# Mutating a minibinder against a bacterial GntR family regulator

The target is a bacterial GntR family transcriptional regulator.

Target sequence: MTAVEPRENAQASAQASAHAARQLRARISDGQLPPGAKLSEQAVARELGVSRNTLREAFTMLAAERLVDRIAHRGVFVAQPDADDVRDLYAARCVLEPGTMLWGAPDPQSLSRLSALTTSALAARNAGDVTAMADANQGFHRELVASSGSAELVAVMDRLSARMRLVFHAMSTDPQFHARYAVRNTQVLRSLESGDRDRAVHLLRESLTAARDEILAHLT

Starting binder sequence: SASKSELIDEVLDLFEKLEKSEDDDDANLAEIAKKLKEIIAMAAKTHGGVSEQVEDVADIDADNKDELYDAMEKLLAVLMQIDDD

Co-folded model of the target and the binder:
């Protein structure tokens, strides 16, 4: 009479694969899994303490999110975004991030966190810590979306941010790229603090567009 | 007399003006450099210690946009860390 339990087994497997996908997504977002890295099914399943079937389901989820590529006869690899991916990612960000600022004005705690992030980015710039500067800049954009109060929008932003980490890998040799956007983020923050949301939205869209164009130029 | 917030806003306005400047517009770059020196002097007058932290910025030559960006970024980082109690 085992036919009565397939639904419970499917739920447990789905929960395990969702958990494994979340762990891998975090490693991509943290920069621990760089673009193009091969993901050994045996080694990764062992590290995460999951079955190989559970891991394959997690890879299917990550492939649907475009964080990994399954290549026939070669295995699973961390994705390497191309120019079309960069254009699409920035198109999504240009709607999401300015849109949240128009509808979800940051409260004082959000403004304080944004201020700490811009201060941290510029301090990291002066210390020559490119990784910390890039992390603070990405945190600024996440905090803008989080200030909307929507966990759904934050989940979307976190998925975009994981792919953006892969994109920014191409800019790892250009510390001035990140410094310019630390200053631009400060300009956005000052407009929000003065209550000028239209100016903040305008500056943010210009900043996202400029970053897109610089990355695309670097890829060619 | 000039607050931390006012000085930050002046640097950000100047950064925006620099972004719109052409690389070979020497007169405009010199004007930007002159205004930046004025901001540094005002900060030193009203917030002790700023001049010491940005002394190499205070001797700005208006040779190119990259040097002005670097000076503005350094100054902005110093201003943002001032205690505004």
């Amino acid at each position: 009479m085992t036919a009565v339990e397939p639904r419970e087994n499917a739920q447990a497997s789905a929960q395990a694969s969702a958990h494994a996908a979340r762990q891998l997504r975090a490693r991509i977002s943290d920069g621990q899994l760089p673009p193009g890295a091969k993901l050994s099914e045996q080694a990764v399943a062992r590290e995460l303490g999951v079955s190989r079937n559970t891991l394959r389901e997690a890879f299917t989820m990550l492939a649907a999110e475009r964080l990994v590529d399954r290549i026939a006869h070669r295995g699973v690899f961390v994705a390497q975004p191309d120019a079309d991916d960069v254009r699409d990612l920035y198109a999504a960000r240009c709607v999401l991030e300015p849109g949240t600022m128009l509808w979800g004005a940051p409260d004082p705690q959000s403004l304080s966190r944004l201020s700490a992030l811009t201060t941290s980015a510029l301090a990291a710039r002066n210390a020559g810590d490119v990784t910390a500067m890039a992390d603070a800049n990405q945190g600024f954009h996440r905090e803008l979306v989080a200030s909307s109060g929507s966990a759904e929008l934050v989940a979307v932003m976190d998925r975009l941010s994981a792919r953006m980490r892969l994109v920014f890998h191409a800019m790892s040799t250009d510390p001035q790229f990140h410094a310019r956007y630390a200053v631009r983020n400060t300009q956005v923050l000052r407009s929000l603090e003065s209550g000028d949301r239209d100016r903040a939205v305008h500056l943010l869209r210009e900043s996202l567009t400029a970053a897109r164009d610089e990355i695309l130029a670097h890829l060619t | 007399s000039a607050s931390k917030s006012e000085l930050i806003d002046e640097v950000l306005d100047l950064f925006e003006k620099l972004e719109k400047s052409e690389d070979d517009d020497d007169a405009n770059l010199a004007e930007i450099a002159k205004k930046l020196k004025e901001i540094i002097a005002m900060a030193a007058k009203t917030h002790g210690g700023v001049s010491e932290q940005v002394e190499d910025v205070a001797d700005i030559d208006a040779d190119n946009k990259d040097e002005l960006y670097d000076a503005m970024e350094k100054l902005l980082a110093v201003l943002m860390q001032i205690d505004d109690d």

Every structure and every effect on binding described here is a computed prediction, presumably a reasonable guess but never a measurement.

## 1. Glu19 to Asp and Met80 to His

The first design mutates the binder's Glu19 to Asp and Met80 to His. Glu19, on helix 1, forms a salt bridge with the target's Arg184, while Met80, on helix 4, rests against the target's Thr118, Thr119 and Thr186.

Together the mutations are predicted to diminish binding, and the starting design remains the incumbent, the best so far. Asp19 keeps the salt bridge, but His80 leaves the threonines for target Leu122. A rigid, polar ring may fit this patch poorly, although the shorter acid could share the blame.

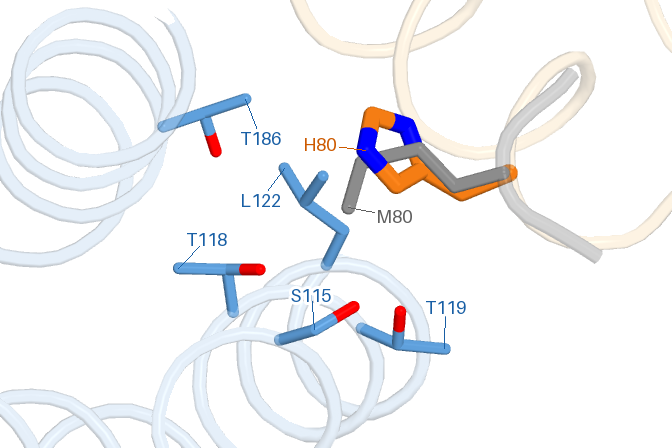
Met80 to His near target Thr118, Thr119, Leu122 and Thr186, with the old side chain in gray, the new one in orange and target residues in blue. Dashes in these pictures mark polar contacts in a single prediction; the discussion ignores those that don't recur across predictions.

## 2. Tyr69 to Gln and Leu76 to Asn

Two helix 4 residues become amides: Tyr69 to Gln and Leu76 to Asn. In the incumbent, Tyr69 lies against target Arg180, and Leu76 against target Leu122 and Val183.

Predicted binding is greatly diminished, and the pair is dropped. The binder has no reliable placement, so its new contacts cannot be read. Lost nonpolar packing is a plausible cause, but this design cannot separate the two positions.

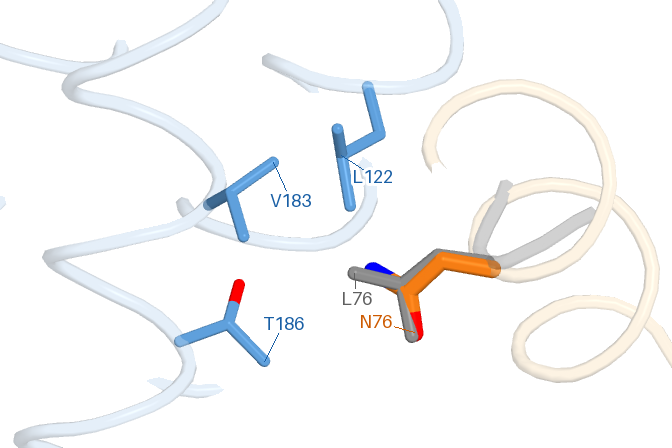
Leu76 to Asn, overlaid on the incumbent's pose, with target Leu122, Val183 and Thr186.

## 3. Leu76 to Asn

This design mutates only Leu76 to Asn, replacing the side chain that meets target Leu122 and Val183.

The single mutation is also predicted to diminish binding greatly and is set aside. Again no trustworthy pose emerges. Asparagine is close to leucine in size, but its amide needs hydrogen-bond partners that these hydrocarbon side chains cannot supply. Leu76 therefore appears to be a hydrophobic anchor.

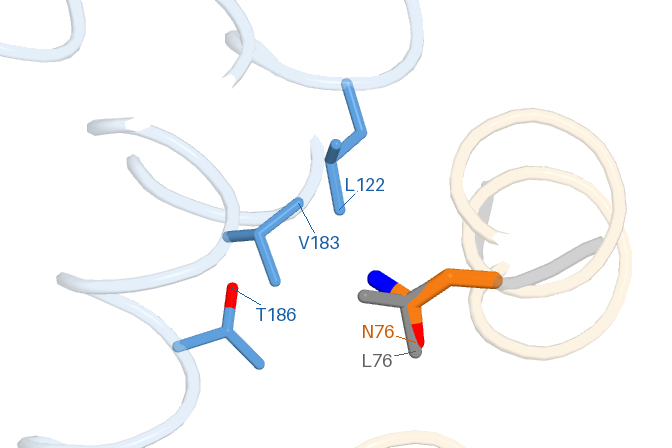
Leu76 to Asn, placed on the incumbent's pose, beside target Leu122, Val183 and Thr186.

## 4. Asp9 to Lys

On helix 1, Asp9 forms a salt bridge with target Arg190. Mutating Asp9 to Lys reverses its charge.

The prediction is for diminished binding, so Asp9 stays. Lys9 finds no lasting partner on the target, and binder Leu12 loses a backbone hydrogen bond to target Gln187. The likely cost is the exchange of an attractive ion pair for two neighboring positive charges.

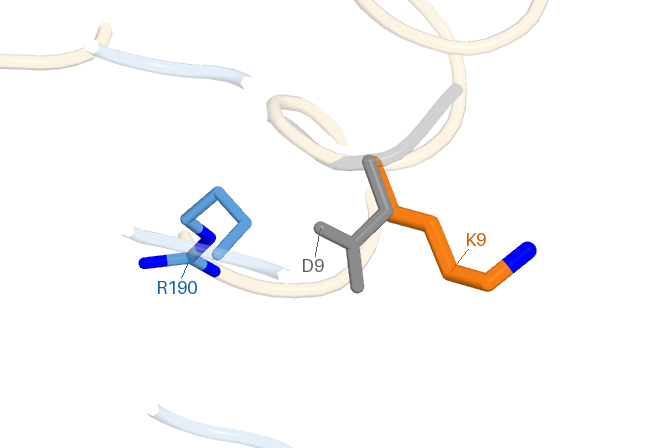
Asp9 to Lys, shown with target Arg190.

## 5. Ser5 to Ala and Ala77 to Gly

Here the mutations are Ser5 to Ala on helix 1 and Ala77 to Gly on helix 4. Ser5 hydrogen-bonds to target Arg190, including through the backbone, and Ala77 sits against target Leu122.

This pair is predicted to boost binding, and the design becomes the incumbent. Ala5 only grazes Arg190, and Gly77 lightly touches target Leu122 and Asn126. Binder Leu76 gains packing on target Thr186, while the Leu12 backbone bond to Gln187 and a salt bridge from binder Asp66 to target Arg180 disappear.

The contacts do not readily explain the gain. Smaller residues may let the helices settle differently, but neither mutation can be credited alone.

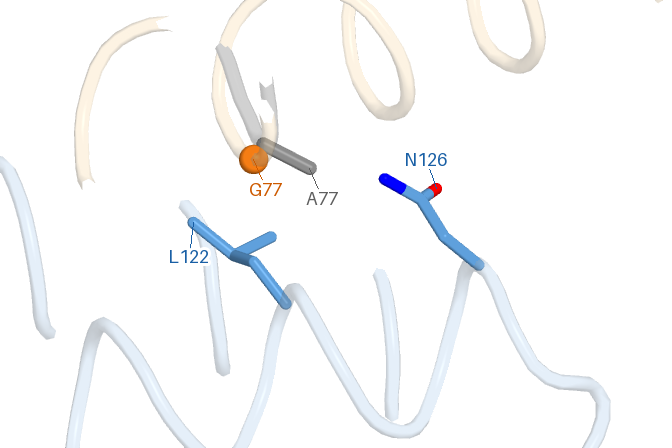
Ala77 to Gly, shown with target Leu122 and Asn126.

## 6. Glu73 to Val

Glu73, on helix 4, both packs against target Arg125 and forms a salt bridge with it. The design mutates Glu73 to Val.

A boost in binding is predicted, and Val73 joins the incumbent. The valine still leans on Arg125, though the salt bridge is gone, as is a backbone hydrogen bond between binder Asp70 and that arginine. Arginine has a hydrocarbon stem as well as a charged tip. A compact nonpolar residue may cover the stem without the cost of stripping water from a carboxylate.

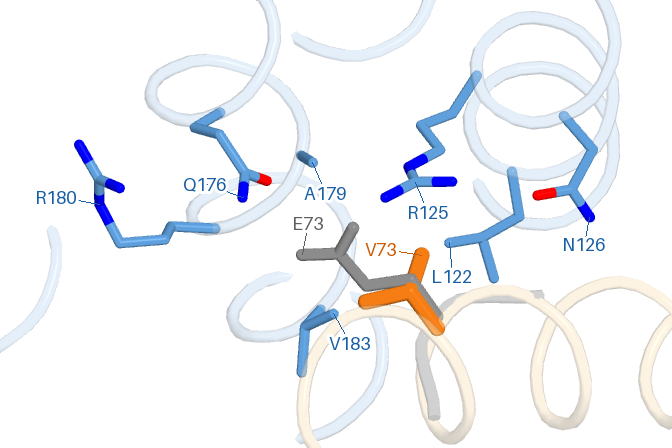
Glu73 to Val amid target residues including Leu122, Arg125, Ala179 and Val183.

## 7. Leu12 to Tyr

The next mutation is Leu12 to Tyr, at a helix 1 position that nestles against target Thr186, Gln187 and Arg190.

It is predicted to diminish binding sharply, and the incumbent keeps its leucine. Tyr12 retains the old neighbors, reaches target Val183 and hydrogen-bonds to Thr186. On helix 4, however, Leu76 loses its packing on Thr186 and Met80 its packing on target Thr119. The bulky ring probably crowds the site, gaining local contacts at the other helix's expense.

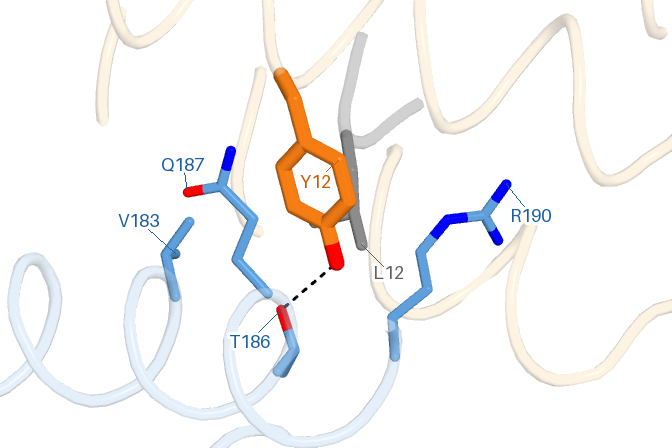
Leu12 to Tyr with target Val183, Thr186, Gln187 and Arg190.

## 8. Tyr69 to Trp

In the incumbent, Tyr69 only brushes target Gln176, Ala179, Arg180 and Val183. This design mutates Tyr69 to Trp.

The mutation is predicted to boost binding and is carried forward. Trp69 packs against Ala179 and Arg180. The broader indole ring seems to span a gap that tyrosine fills only loosely, and its flat face suits both a methyl group and an arginine side chain.

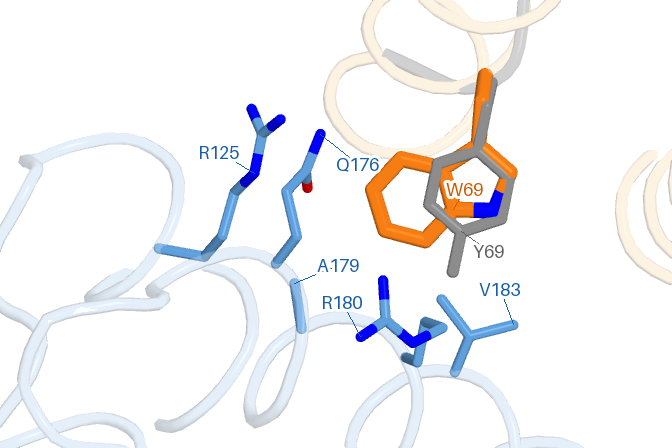
Tyr69 to Trp with target Arg125, Gln176, Ala179, Arg180 and Val183.

## 9. Lys74 to Ala

Lys74, on helix 4, makes glancing contact with target Asn126. The mutation is Lys74 to Ala.

Predicted binding is essentially unchanged, and the incumbent stands. Ala74 skims target Arg125 and Asn126, while binder Met80 loses its packing on target Thr186. The lysine appears to be a peripheral residue whose length and charge add little.

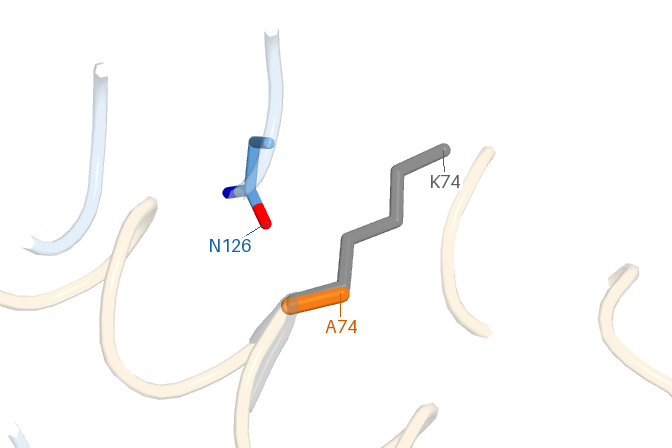
Lys74 to Ala next to target Asn126.

## 10. Met80 to Ala

Met80 now lies against target Thr119 and Thr186. Mutating Met80 to Ala removes most of its side chain.

The effect on predicted binding is negligible, so Met80 is retained. Ala80 still meets Thr119 but no longer packs on Thr186. A long side chain seems unnecessary here. If histidine caused the setback in design 1, its shape or polarity is a likelier reason than the absence of methionine.

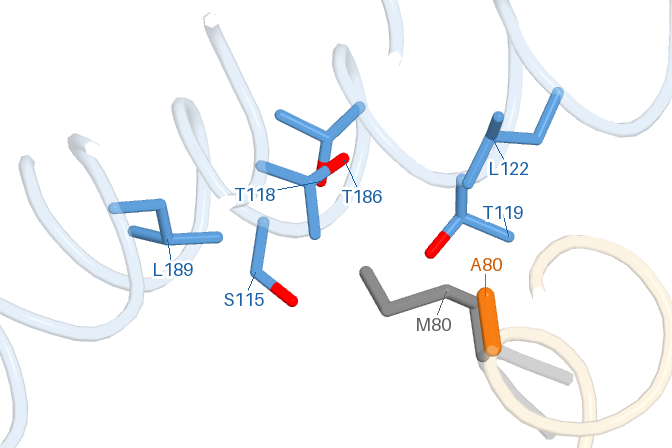
Met80 to Ala among target residues including Thr118, Thr119, Leu122 and Thr186.

## 11. Phe15 to Ile

Helix 1 meets target Val183 through Phe15. This design mutates Phe15 to Ile.

Binding is predicted to stay about level, leaving the incumbent in place. Ile15 still covers Val183, which binder Trp69 and Val73 now also contact, and Lys74 settles against target Asn126. Binder Glu19 loses its salt bridge to target Arg184. These shifts may cancel, and an aromatic ring does not seem to be required at position 15.

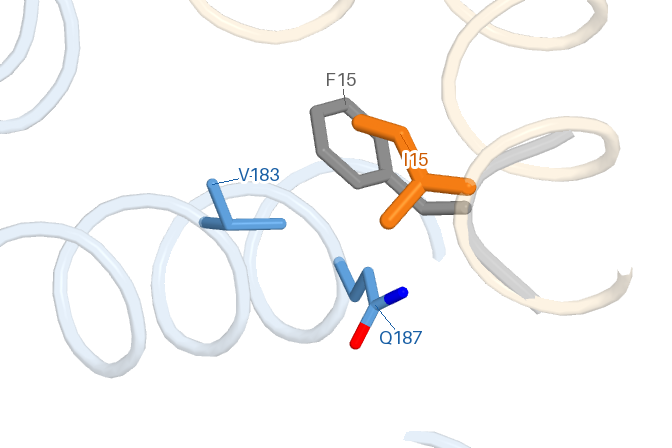
Phe15 to Ile with target Val183 and Gln187.

## 12. Asp9 to Glu and Glu19 to Arg

Two helix 1 acids are mutated, Asp9 to Glu and Glu19 to Arg. They form salt bridges with target Arg190 and Arg184, respectively.

Binding is predicted to be severely diminished, and neither mutation is kept. No dependable pose is found. Glu9 preserves its charge, so suspicion falls on Arg19, which would face another arginine. Since design 11 tolerates losing the Arg184 bridge, repulsion or bulk is a likelier cause than that loss alone, though Arg19 is not tested separately.

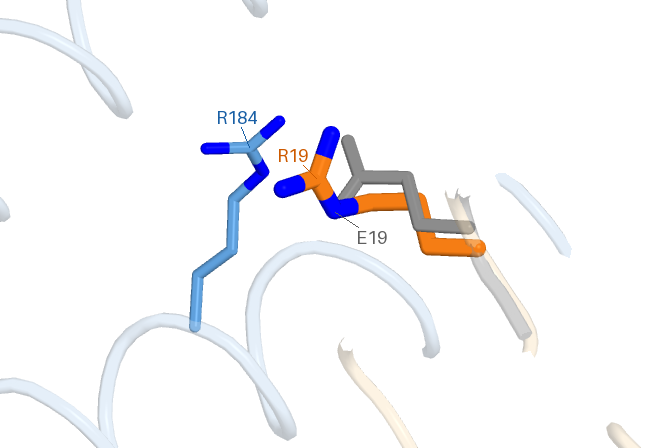
Glu19 to Arg, superimposed on the incumbent's pose, with target Arg184.

## 13. Phe15 to Ile and Asn64 to Asp

This design combines Phe15 to Ile with Asn64 to Asp. Phe15 rests on target Val183, whereas Asn64 lies in a binder loop with no persistent target contact.

No appreciable change in binding is predicted, and the incumbent holds. As in design 11, Ile15, Trp69 and Val73 gather on Val183 and the Glu19 salt bridge is lost. Asp64 stays clear of the target, which probably explains why its charge adds nothing evident.

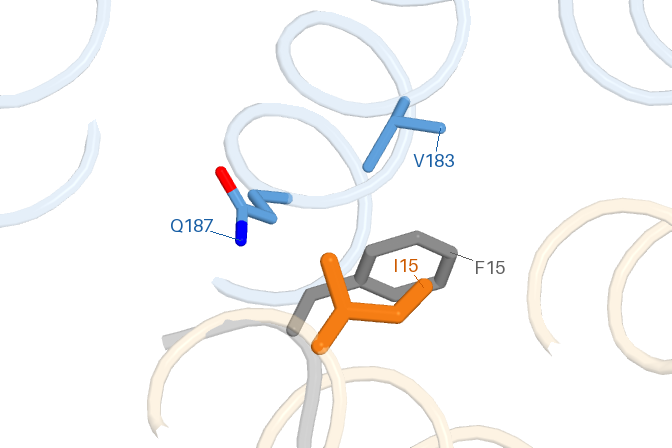
Phe15 to Ile beside target Val183 and Gln187.

## 14. Gln81 to Ala

Near the end of helix 4, Gln81 lightly touches target Thr119 and Ala123. The mutation is Gln81 to Ala.

It leaves predicted binding much as it was and is not adopted. Ala81 just reaches Thr119, and binder Met80 picks up contact with target Leu122. The glutamine's amide apparently contributes little at this edge of the interface.

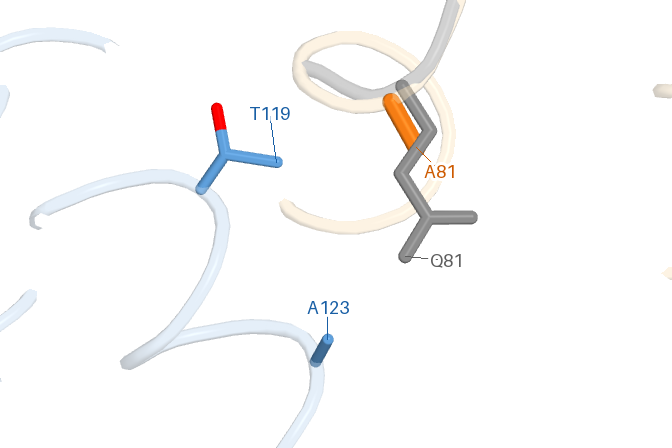
Gln81 to Ala with target Thr119 and Ala123.

## 15. Ile40 to Leu

Ile40 belongs to binder helix 2 and has no sustained contact with the target. The design mutates Ile40 to Leu.

The prediction shows about the same binding, so Ile40 remains. Leu40 does not engage the target either. Exchanging hydrophobic isomers away from the interface presumably leaves the binding face intact.

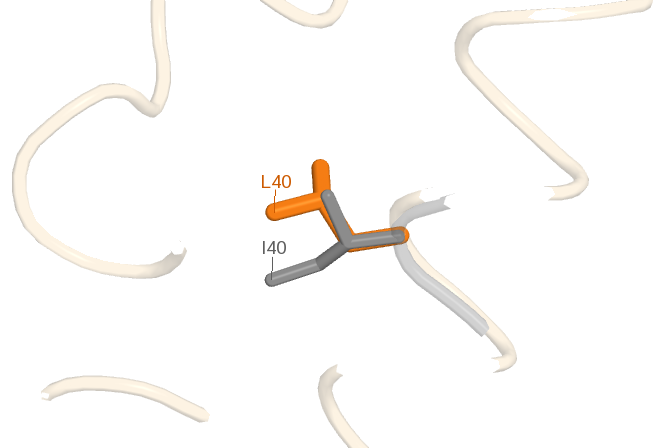
Ile40 to Leu, with no target residue near enough to be drawn.

## 16. Trp69 to Asp and Gln81 to Val

The mutations are Trp69 to Asp and Gln81 to Val. Trp69 covers target Ala179 and Arg180, while Gln81 skirts target Thr119 and Ala123.

The pair is predicted to diminish binding greatly and is discarded. Asp69 only grazes target Gln176 and forms no salt bridge with Arg180. Val81 brushes Thr119, and binder Met80 loses its packing there. Because position 81 tolerates alanine, losing the indole is the likelier cause, although valine may contribute. A nearby arginine does not guarantee a place for an acid.

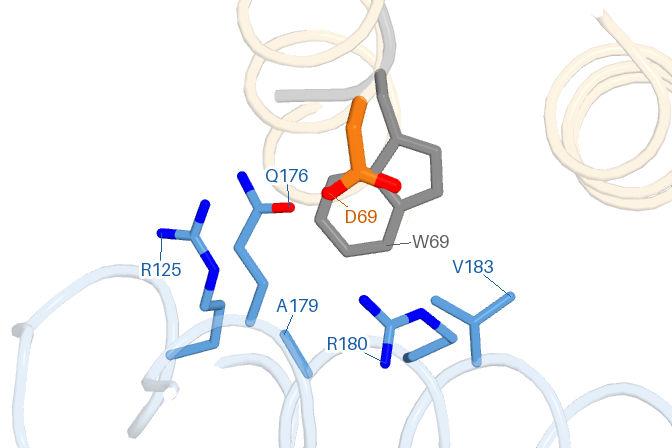
Trp69 to Asp with target Arg125, Gln176, Ala179, Arg180 and Val183.

## 17. Asp70 to Asn

Asp70, on helix 4, forms a salt bridge with target Arg125 and a hydrogen bond with target Gln176. Mutating Asp70 to Asn keeps the shape and removes the charge.

Predicted binding holds roughly steady, and the incumbent is unchanged. Asn70 hydrogen-bonds to both Arg125 and Gln176, suggesting that polar pairing matters more here than formal charge.

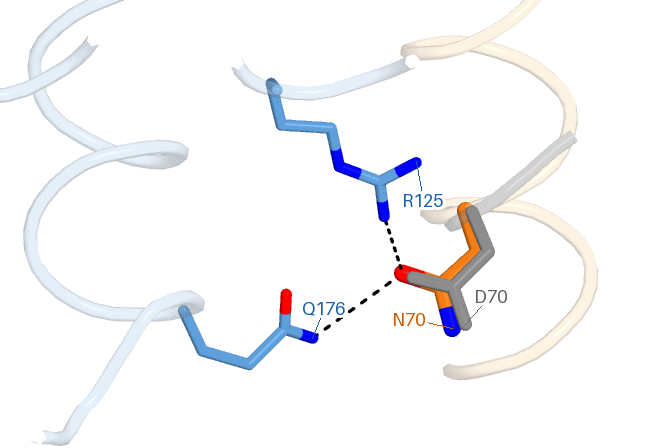
Asp70 to Asn with target Arg125 and Gln176.

## 18. Asp9 to Glu and Phe15 to Tyr

This design mutates Asp9 to Glu and Phe15 to Tyr. Asp9 pairs with target Arg190, and Phe15 lies on target Val183.

The combination is predicted to diminish binding and is not kept. Both new residues preserve those contacts. Binder Val73 and Leu76 gain packing on Val183, and Met80 on target Leu122. However, Leu12 slips off target Thr186, Glu19 loses its bridge to Arg184, and Asp70 loses its hydrogen bond to Gln176. Either the longer acid or the added hydroxyl may shift how the binder sits.

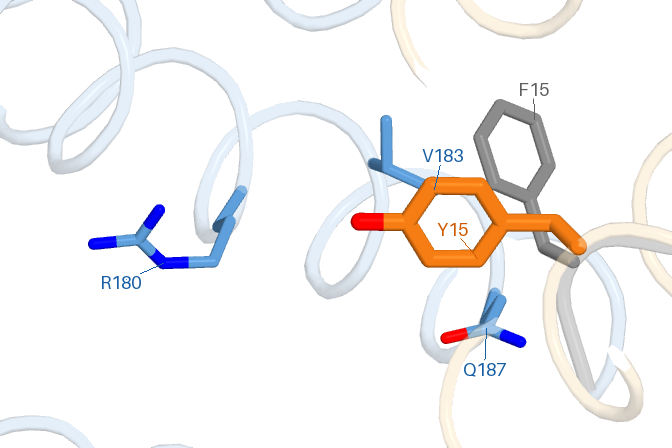
Phe15 to Tyr with target Arg180, Val183 and Gln187.

## What the target asks of a binder

The best design overall is design 8, which carries Ser5 to Ala, Tyr69 to Trp, Glu73 to Val and Ala77 to Gly. It has a confidently modelled interface and is predicted to bind far better than the starting design.

Final binder sequence: SASKAELIDEVLDLFEKLEKSEDDDDANLAEIAKKLKEIIAMAAKTHGGVSEQVEDVADIDADNKDELWDAMVKLLGVLMQIDDD

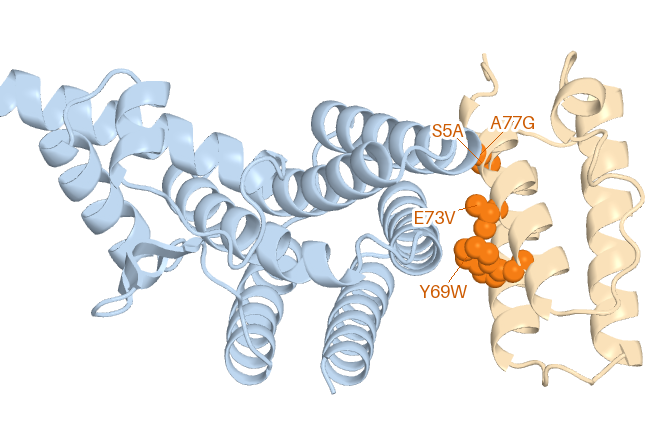
The final complex, with the target in pale blue, the binder in pale orange and side chains that differ from the start as orange spheres.

The predictions favor a well-fitted nonpolar center on binder helices 1 and 4. Leu76 sits on target Leu122 and Thr186, and Leu12 on Thr186, Gln187 and Arg190. Position 15 covers target Val183 about equally well as Phe or Ile. Target arginines also serve as packing surfaces, with Ile8 against Arg190, the compact Val73 against Arg125, and the broad Trp69 against Arg180 and Ala179. Ala5 and Gly77 are favored as a pair.

Around this center, the predictions favor acids at binder positions 9 and 19, facing target Arg190 and Arg184, and either Asp or Asn at 70. Positions 74, 80 and 81 each tolerate alanine. They argue against a polar amide at 76, a bulky ring at 12 and a positive charge at 9. On the weaker evidence of paired mutations, Arg at 19, Asp at 69 and His at 80 are also best avoided, as is Glu9 together with Tyr15.